# Mutating a minibinder against the ribosomal processing protease Prp

A tyrosine in a loop, just past the end of a helix, marked one edge of the binding site on the ribosomal processing cysteine protease Prp from Bacillota. Beside it stretched a helical surface rich in alanine and other aliphatic residues, bordered by acidic side chains.

Target sequence: MIRAVFFRDGQGAITRFEITGHAGFADRGDDIVCAAVSALGQAAILGLEEVLHLVPEVELDEEGRLVCQLPGDVPADLQRAAQAILETARIGIQAIASDYDEYVRVEERSTGGR

Starting minibinder, 63 residues in three helices and their loops: RRPPDRDEIRRILERAARAYLAAVPVDREFIRRLRRRFESVRKPYDEAARLFLEALRRLFDER

The two are predicted to dock like this:
Amino acid sequence: MIRAVFFRDGQGAITRFEITGHAGFADRGDDIVCAAVSALGQAAILGLEEVLHLVPEVELDEEGRLVCQLPGDVPADLQRAAQAILETARIGIQAIASDYDEYVRVEERSTGGR
Amino acid sequence: RRPPDRDEIRRILERAARAYLAAVPVDREFIRRLRRRFESVRKPYDEAARLFLEALRRLFDER
């Protein structure tokens, strides 16, 4: 099971996402679903870094765990664009989860538990 | 349990690429950098990453 968790602050803005679950243990079917979720997460990170020039905290381990945390100092004029990138990734991953709920689950949580 | 359908995953990734182009000011340089990032982080980049990149490039070219 792949879990994609999106953390929102009190204003409803996504501040962090985590993609966890199996990597390197997937059979052929699980590989493409896991890879699709990871590709959407990685594209979001690249958008934050290369389009908005933000410096998110990023963790990627050999098991395929991916963590992206927005910096605390996102410029106010970049907030809408950062959210558009993050919401686009969430919507794409949710579309996968909606069709493949046995393989992918999307969850949302409050940021209060950093 | 139904097995993953490659064509369904491809169509989902195409929808995601379309949404990405609407939300992110993507150019050809960005698409090249994204391809290089997938190649540098993973062995050969997998089929899903390739399908997403191909959809993104195709939809960008149609604009």

The binder's N-terminal loop lay against that tyrosine, target Tyr100, while its helices covered the target helix bearing Ala39 and Ala43. All structures and binding outcomes described here were computed, and none was measured. Each candidate was made from the best design so far, called the reference, and compared with it. Mutations always refer to the binder.

## F38Y

Due to F38Y, the predicted interaction was greatly reinforced. Phe38, in the binder's second helix, had rested against target Ala39 and Gln42. Tyrosine kept both contacts and added a hydrogen bond to the backbone of Ala39. The gain probably came from its hydroxyl, which found a polar partner without sacrificing the ring's packing. This candidate became the reference.

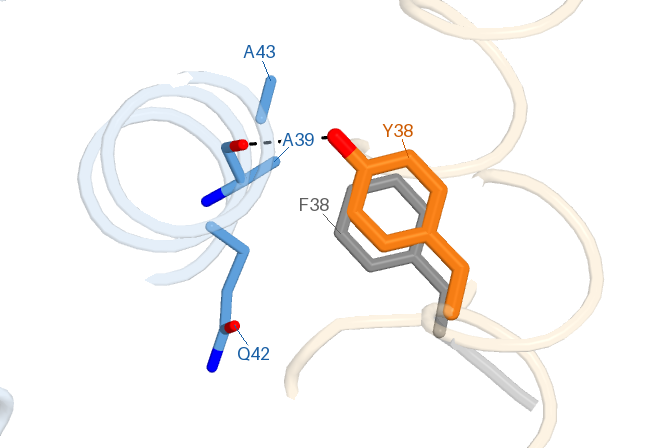
F38Y, with the old side chain in gray, the new one in orange, and target Ala39, Gln42 and Ala43 in blue. In every panel, a dashed line is a polar contact in that particular model; the description keeps to bonds found in a majority of the models.

## R1S

R1S weakened the predicted affinity for the target. The binder's N-terminal arginine had lain against target Glu102, which the short serine hardly reached. Losing length and positive charge beside an acidic residue may have been costly in this background, and the reference was kept.

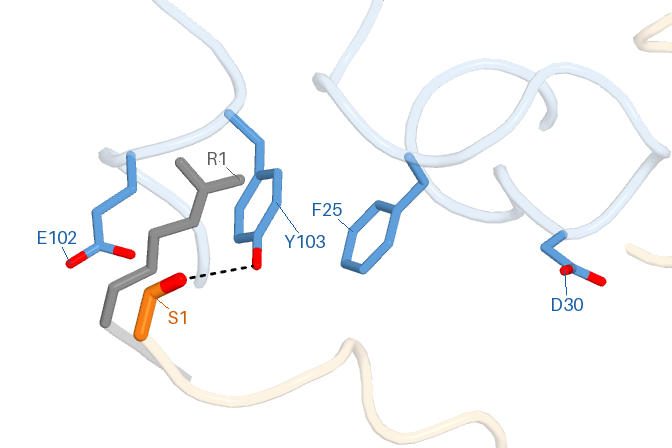
R1S beside target Phe25, Asp30, Glu102 and Tyr103.

## R1Y

In the presence of R1Y, modelled binding appeared diminished. Tyrosine only grazed target Glu102, and binder Arg2 lost its hydrogen bond to the backbone of target Asp99. Bulk alone apparently could not stand in for arginine, so the mutation was dropped.

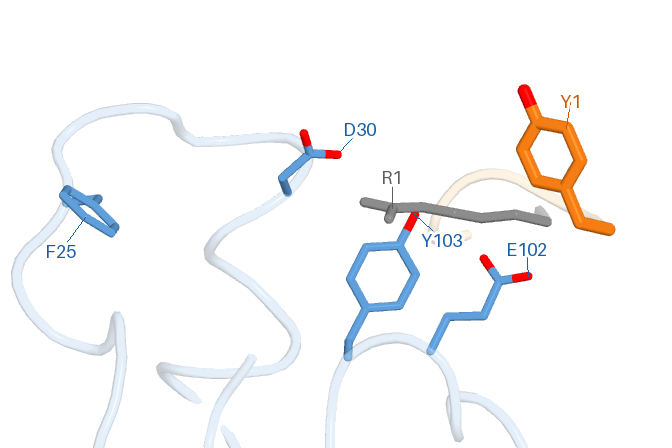
R1Y beside target Phe25, Asp30, Glu102 and Tyr103.

## L34I

With L34I, the computed interaction was severely undermined. Both isomers touched target Ala43 and Leu46 from the binder's second helix, so the contacts did not explain the loss. Isoleucine branches closer to the backbone and may have fitted the helix or the interface less comfortably. The binder kept Leu34.

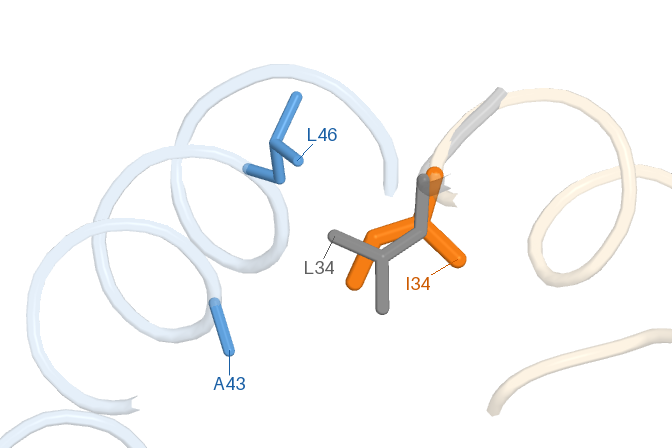
L34I with target Ala43 and Leu46.

## F30K + E47D

F30K + E47D sharply lowered the expected affinity, and the binder could no longer be placed reliably on the target. Binder Phe30 had covered target Leu46, Gly47, Glu50 and Val51, while binder Glu47, in the third helix, had touched target Ile32. Putting a charged lysine on a mostly nonpolar patch was a plausible cause, although the two mutations were not separated. Neither was retained.

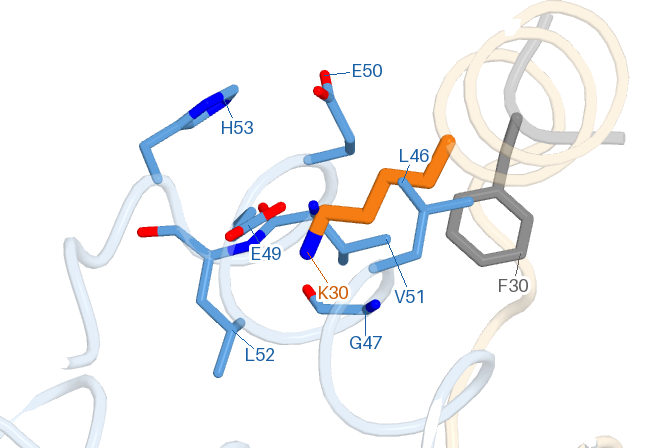
F30K, laid onto the reference pose, near target Leu46, Gly47, Glu50 and Val51.

## P3E + R42L

In the presence of P3E + R42L, predicted binding appeared enhanced. Binder Arg42 had made no lasting contact, whereas leucine at this second-helix position settled against target Ser38 and Ala39. Binder Glu3 only brushed target Tyr100 and Tyr103, much as proline had brushed Tyr103, and a contact between binder Ala16 and target Leu40 disappeared. The added leucine packing offered the simplest explanation, but it was not tested alone. Both mutations entered the reference.

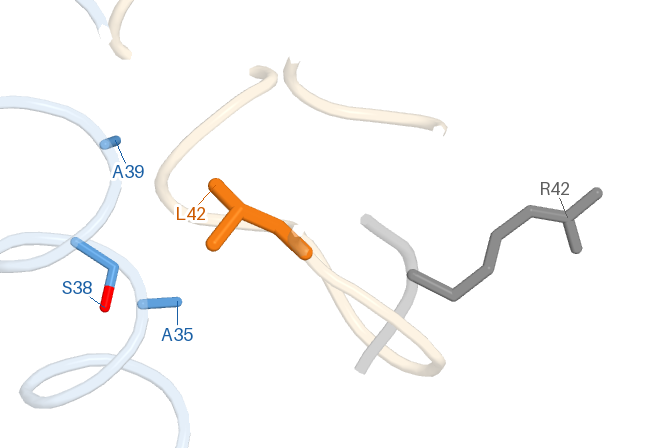
R42L, with the old binder laid onto the new pose, beside target Ala35, Ser38 and Ala39.

## R1F + I12V + F30N

Due to R1F + I12V + F30N, the modelled interaction was badly undermined, leaving no dependable bound arrangement. In the reference, binder Arg1 had met target Glu102, binder Ile12 had met target Ala95, Ile96 and Asp99, and binder Phe30 had covered the patch around target Leu46. Removing nonpolar surface from two helices at once may have been too much, but no single mutation could be blamed. The reference stood.

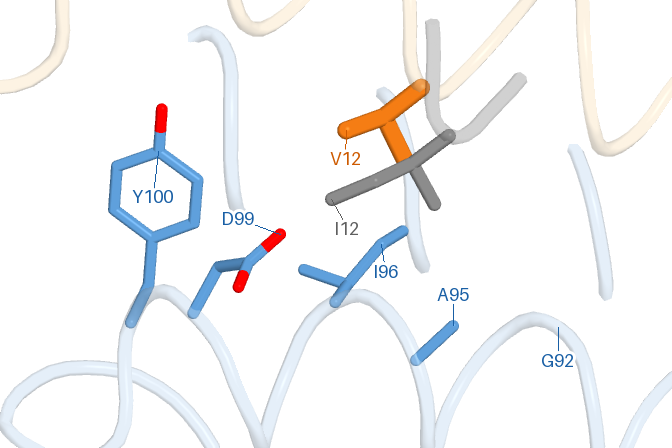
I12V among target Gly92, Ala95, Ile96, Asp99 and Tyr100.

## E3P + Y20L

E3P + Y20L greatly weakened the predicted affinity. Tyr20, in the binder's first helix, had lain against target Ala43 and Thr88 and hydrogen-bonded to the Ala43 backbone. Leucine, shorter and without a hydroxyl, kept only a glancing contact with Thr88. Binder Arg1, Phe30 and Leu42 also lost contacts. Because the restored proline at position 3 remained as peripheral as glutamate, the missing tyrosine seemed the likelier cause. The pair was discarded.

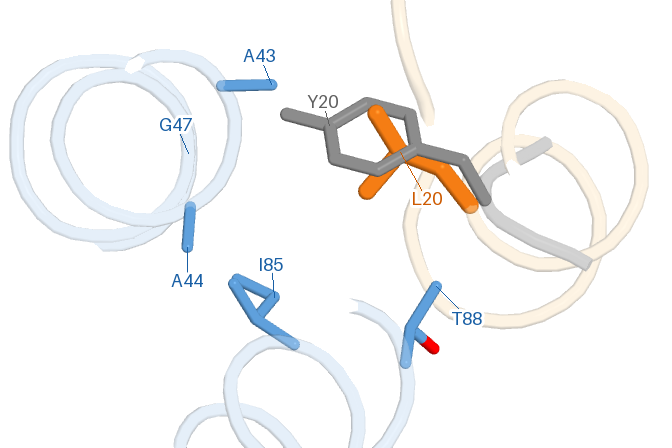
Y20L near target Ala43, Ala44, Ile85 and Thr88.

## Y38L + A48Y

In the presence of Y38L + A48Y, computed binding appeared much diminished. Binder Leu38 still touched target Ala39 and Gln42 but could not supply tyrosine's hydrogen bond. In the third helix, binder Ala48 had sat against target Ala35 and Ala36; tyrosine met target Ile32 instead, suggesting that the original space was too tight for a ring. Binder Ala23, Phe30 and Leu42 lost contacts too. Either mutation could have contributed, and neither was kept.

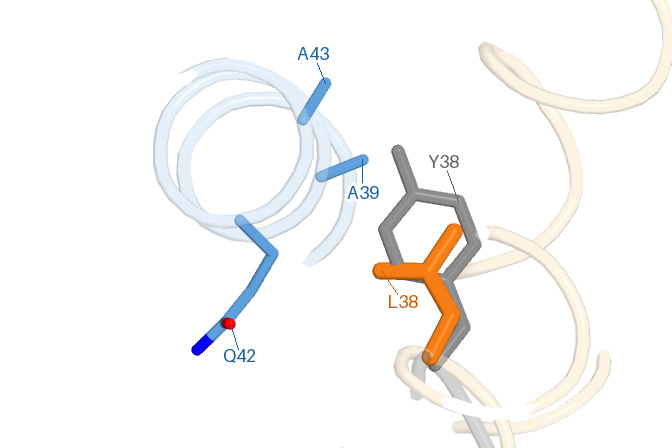
Y38L with target Ala39, Gln42 and Ala43.

## I12V + Y38L + R58E

With I12V + Y38L + R58E, the predicted interaction was severely undermined, and no trustworthy complex emerged. Valine shortened the side chain facing target Ala95 and Ile96, and leucine removed the hydroxyl that had bonded to target Ala39. Binder Arg58, in the third helix, had no stable target partner, although reversing its charge could have acted indirectly. These effects could not be untangled, and the reference was unchanged.

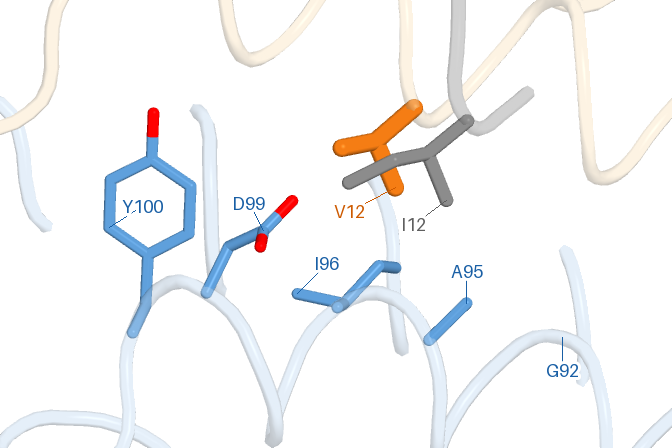
I12V facing target Ala95, Ile96, Asp99 and Tyr100.

## E8N + A19G + V24I

E8N + A19G + V24I improved the predicted affinity. In the first helix, binder Glu8 had hydrogen-bonded to target Tyr100, and asparagine bonded to both Tyr100 and Asp99. Its neutral amide can donate a hydrogen bond to an aspartate that glutamate would tend to repel. Binder Gly19, like alanine, scarcely touched target Thr88. In the following loop, binder Ile24 kept valine's contact with target Ile85 but, in this model, not that with Val51.

The surroundings shifted as well. Binder Ala16 and Tyr20 gained packing against target Leu40, and the tyrosine's hydrogen bond moved from the backbone of target Ala43 to that of Leu40. Binder Arg2 lost its bond to target Tyr103, and binder Phe30 lost touch with target Glu50. The benefit could not be assigned to one mutation, and all three were carried forward.

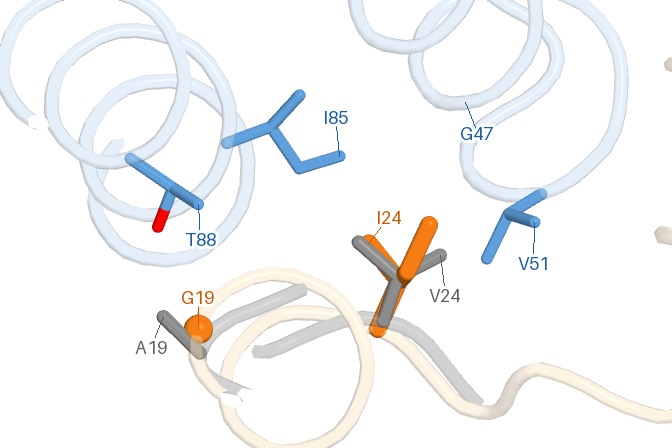
V24I and A19G with target Gly47, Val51, Ile85 and Thr88.

## P4T

In the presence of P4T, modelled binding appeared diminished. Pro4, in the binder's N-terminal loop, had nestled against target Val33 and Tyr103, whereas threonine found no consistent partner. Binder Asp5 gained packing against target Phe25 and Tyr100 and a hydrogen bond to the latter, but these apparently did not make up for the proline's packing or rigidity. The reference kept Pro4.

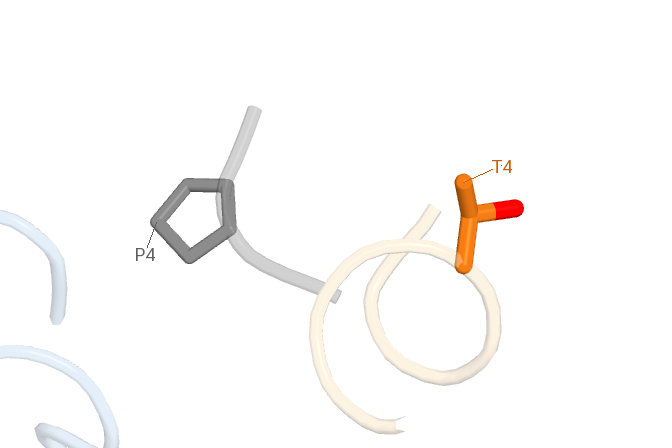
P4T, with the old binder laid onto the new pose and no target residue near enough to be drawn.

## R1S + K43G

Due to R1S + K43G, the computed interaction was reinforced. Binder Arg1 had formed a salt bridge with target Glu102. Serine gave this up but stayed against Glu102, hydrogen-bonding to its backbone and to both the backbone and side chain of target Asp101. Binder Arg2 gained a backbone-to-backbone bond with target Asp99 and binder Glu47 touched target Ile32, while binder Tyr20 lost its packing against target Leu40.

Binder position 43, in a loop, held no steady contact as either lysine or glycine. Since R1S alone had been unfavorable earlier, its effect probably depended on context, whether the flexible glycine or the mutations accepted in between. This candidate became the reference.

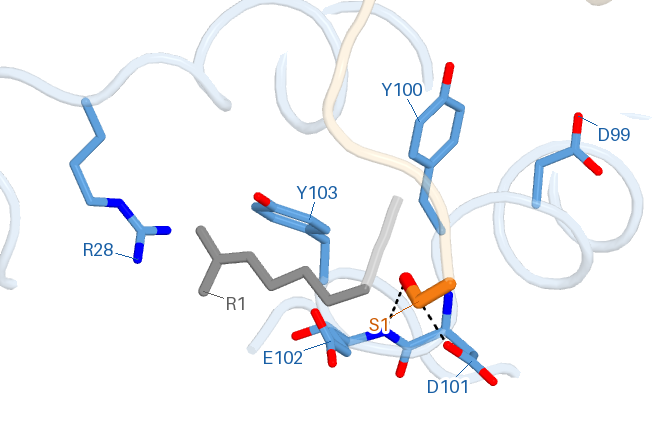
R1S near target Asp99, Tyr100, Asp101, Glu102 and Tyr103.

## Y20V + F30V

Y20V + F30V sharply reduced the expected affinity. Binder Tyr20 had spanned target Ala43, Ala44, Thr88 and Ala89 while bonding to the Leu40 backbone, but valine hardly reached Thr88. Binder Phe30 had covered target Leu46, Gly47 and Val51, of which valine retained only Val51. Binder Ile12, Ala16 and Ala23 also lost contacts, although binder Arg37 gained some with target Gln42 and Leu46. The small valines probably could not fill the space left by the rings, and the pair was rejected.

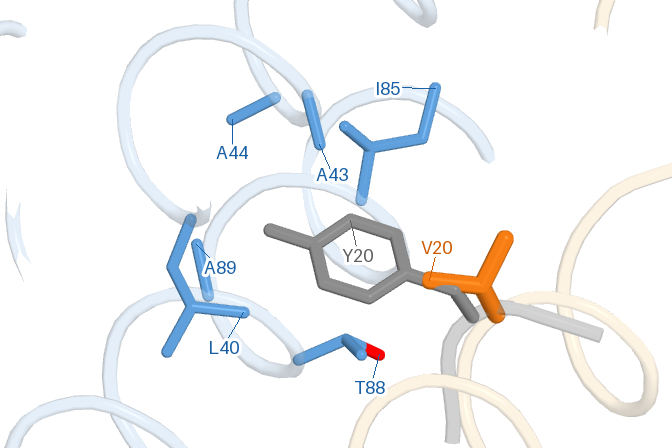
Y20V among target Leu40, Ala43, Ala44, Thr88 and Ala89.

## I9A + Y20R

In the presence of I9A + Y20R, predicted binding appeared greatly diminished, and the binder's placement became uncertain. Ile9, in the binder's first helix, had contacted target Ile32, Val33 and Tyr100, and alanine removed most of that side chain. Arginine brought a charge to the largely nonpolar site of binder Tyr20. Either change might have disrupted the interface, and neither was carried forward.

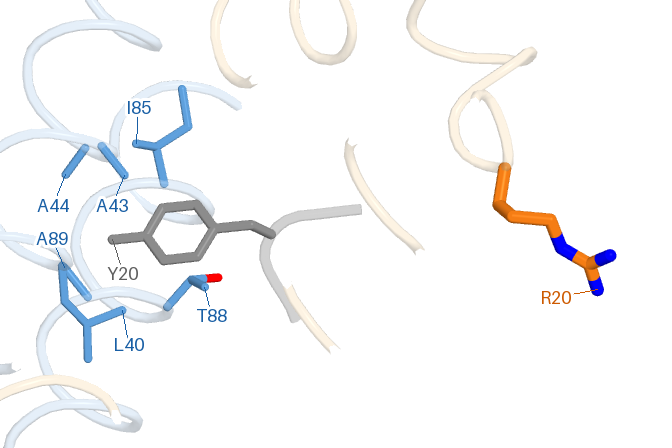
Y20R, laid onto the reference pose, among target Leu40, Ala43, Ala44 and Thr88.

## P4M + R37M

With P4M + R37M, the predicted strength of the interaction was essentially undisturbed. Binder Met4 lost proline's contacts with target Gly29, Asp30, Val33 and Tyr103. In the second helix, binder Met37 exchanged a salt bridge with target Glu49 for packing against target Gln42 and Leu46. Binder Ser1 lost its hydrogen bonds, while binder Asp5 gained one to target Tyr100 and binder Tyr20 one to the backbone of target Ala44. Gains and losses may have cancelled, and the reference remained.

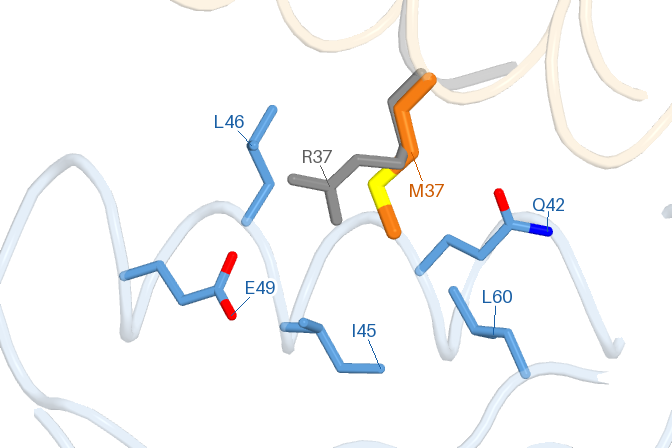
R37M near target Gln42, Ile45, Leu46 and Glu49.

## R2M + L13W

R2M + L13W greatly weakened the computed affinity and left no credible binding mode. Binder Arg2 had lain against target Asp99 and Tyr100, forming a salt bridge with Asp99 that methionine could not reproduce. Binder Leu13, in the first helix, had fitted against target Ala36 and Leu40, where tryptophan may have been too large. Their separate effects were unknown, and both were dropped.

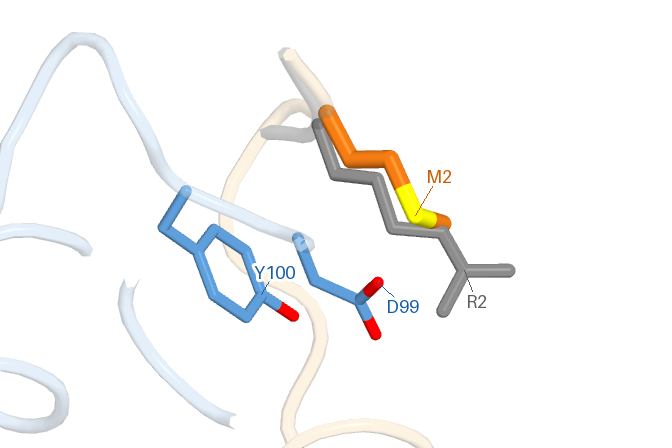
R2M beside target Asp99 and Tyr100.

## R1S + P3E + E8N + A19G + V24I + F38Y + R42L + K43G

The best design overall was the reference established by R1S + K43G, which also carried F38Y, P3E + R42L and E8N + A19G + V24I. It was predicted to bind far better than the starting design, and its interface was modelled with confidence.

Final sequence: SREPDRDNIRRILERAARGYLAAIPVDREFIRRLRRRYESVLGPYDEAARLFLEALRRLFDER

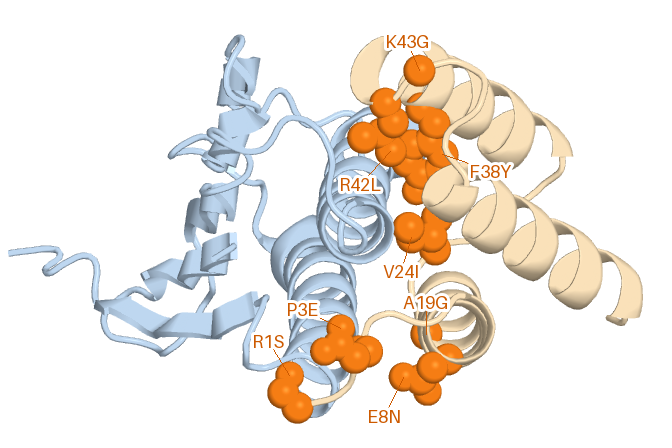
The final complex, with the target in pale blue, the binder in pale orange, and side chains that differ from the start as orange spheres.

## What the predictions favored against Prp

At the center of the interface, the predictions favored aromatic side chains at binder positions 20, 30 and 38. Tyrosine suited positions 20 and 38, where a ring could cover target alanines and a hydroxyl could reach the target backbone; only at position 38 was that benefit isolated. Phenylalanine suited position 30, against target Leu46 and Val51. Around these, the best design used aliphatic packing from binder Ile9, Ile12, Leu13, Leu34 and Leu42, with a small alanine at position 48.

At the acidic edge around target Tyr100, the favored binder offered polar partners in Ser1, Arg2 and Asn8, supported by Pro4. The serine belonged to an improved design only in combination with other mutations.

The predictions argued against isoleucine at binder position 34, threonine at position 4 and tyrosine at position 1. Less certainly, because the mutations came in groups, they also argued against shrinking the central aromatics, replacing them with charged residues, or crowding positions 13 and 48 with large rings.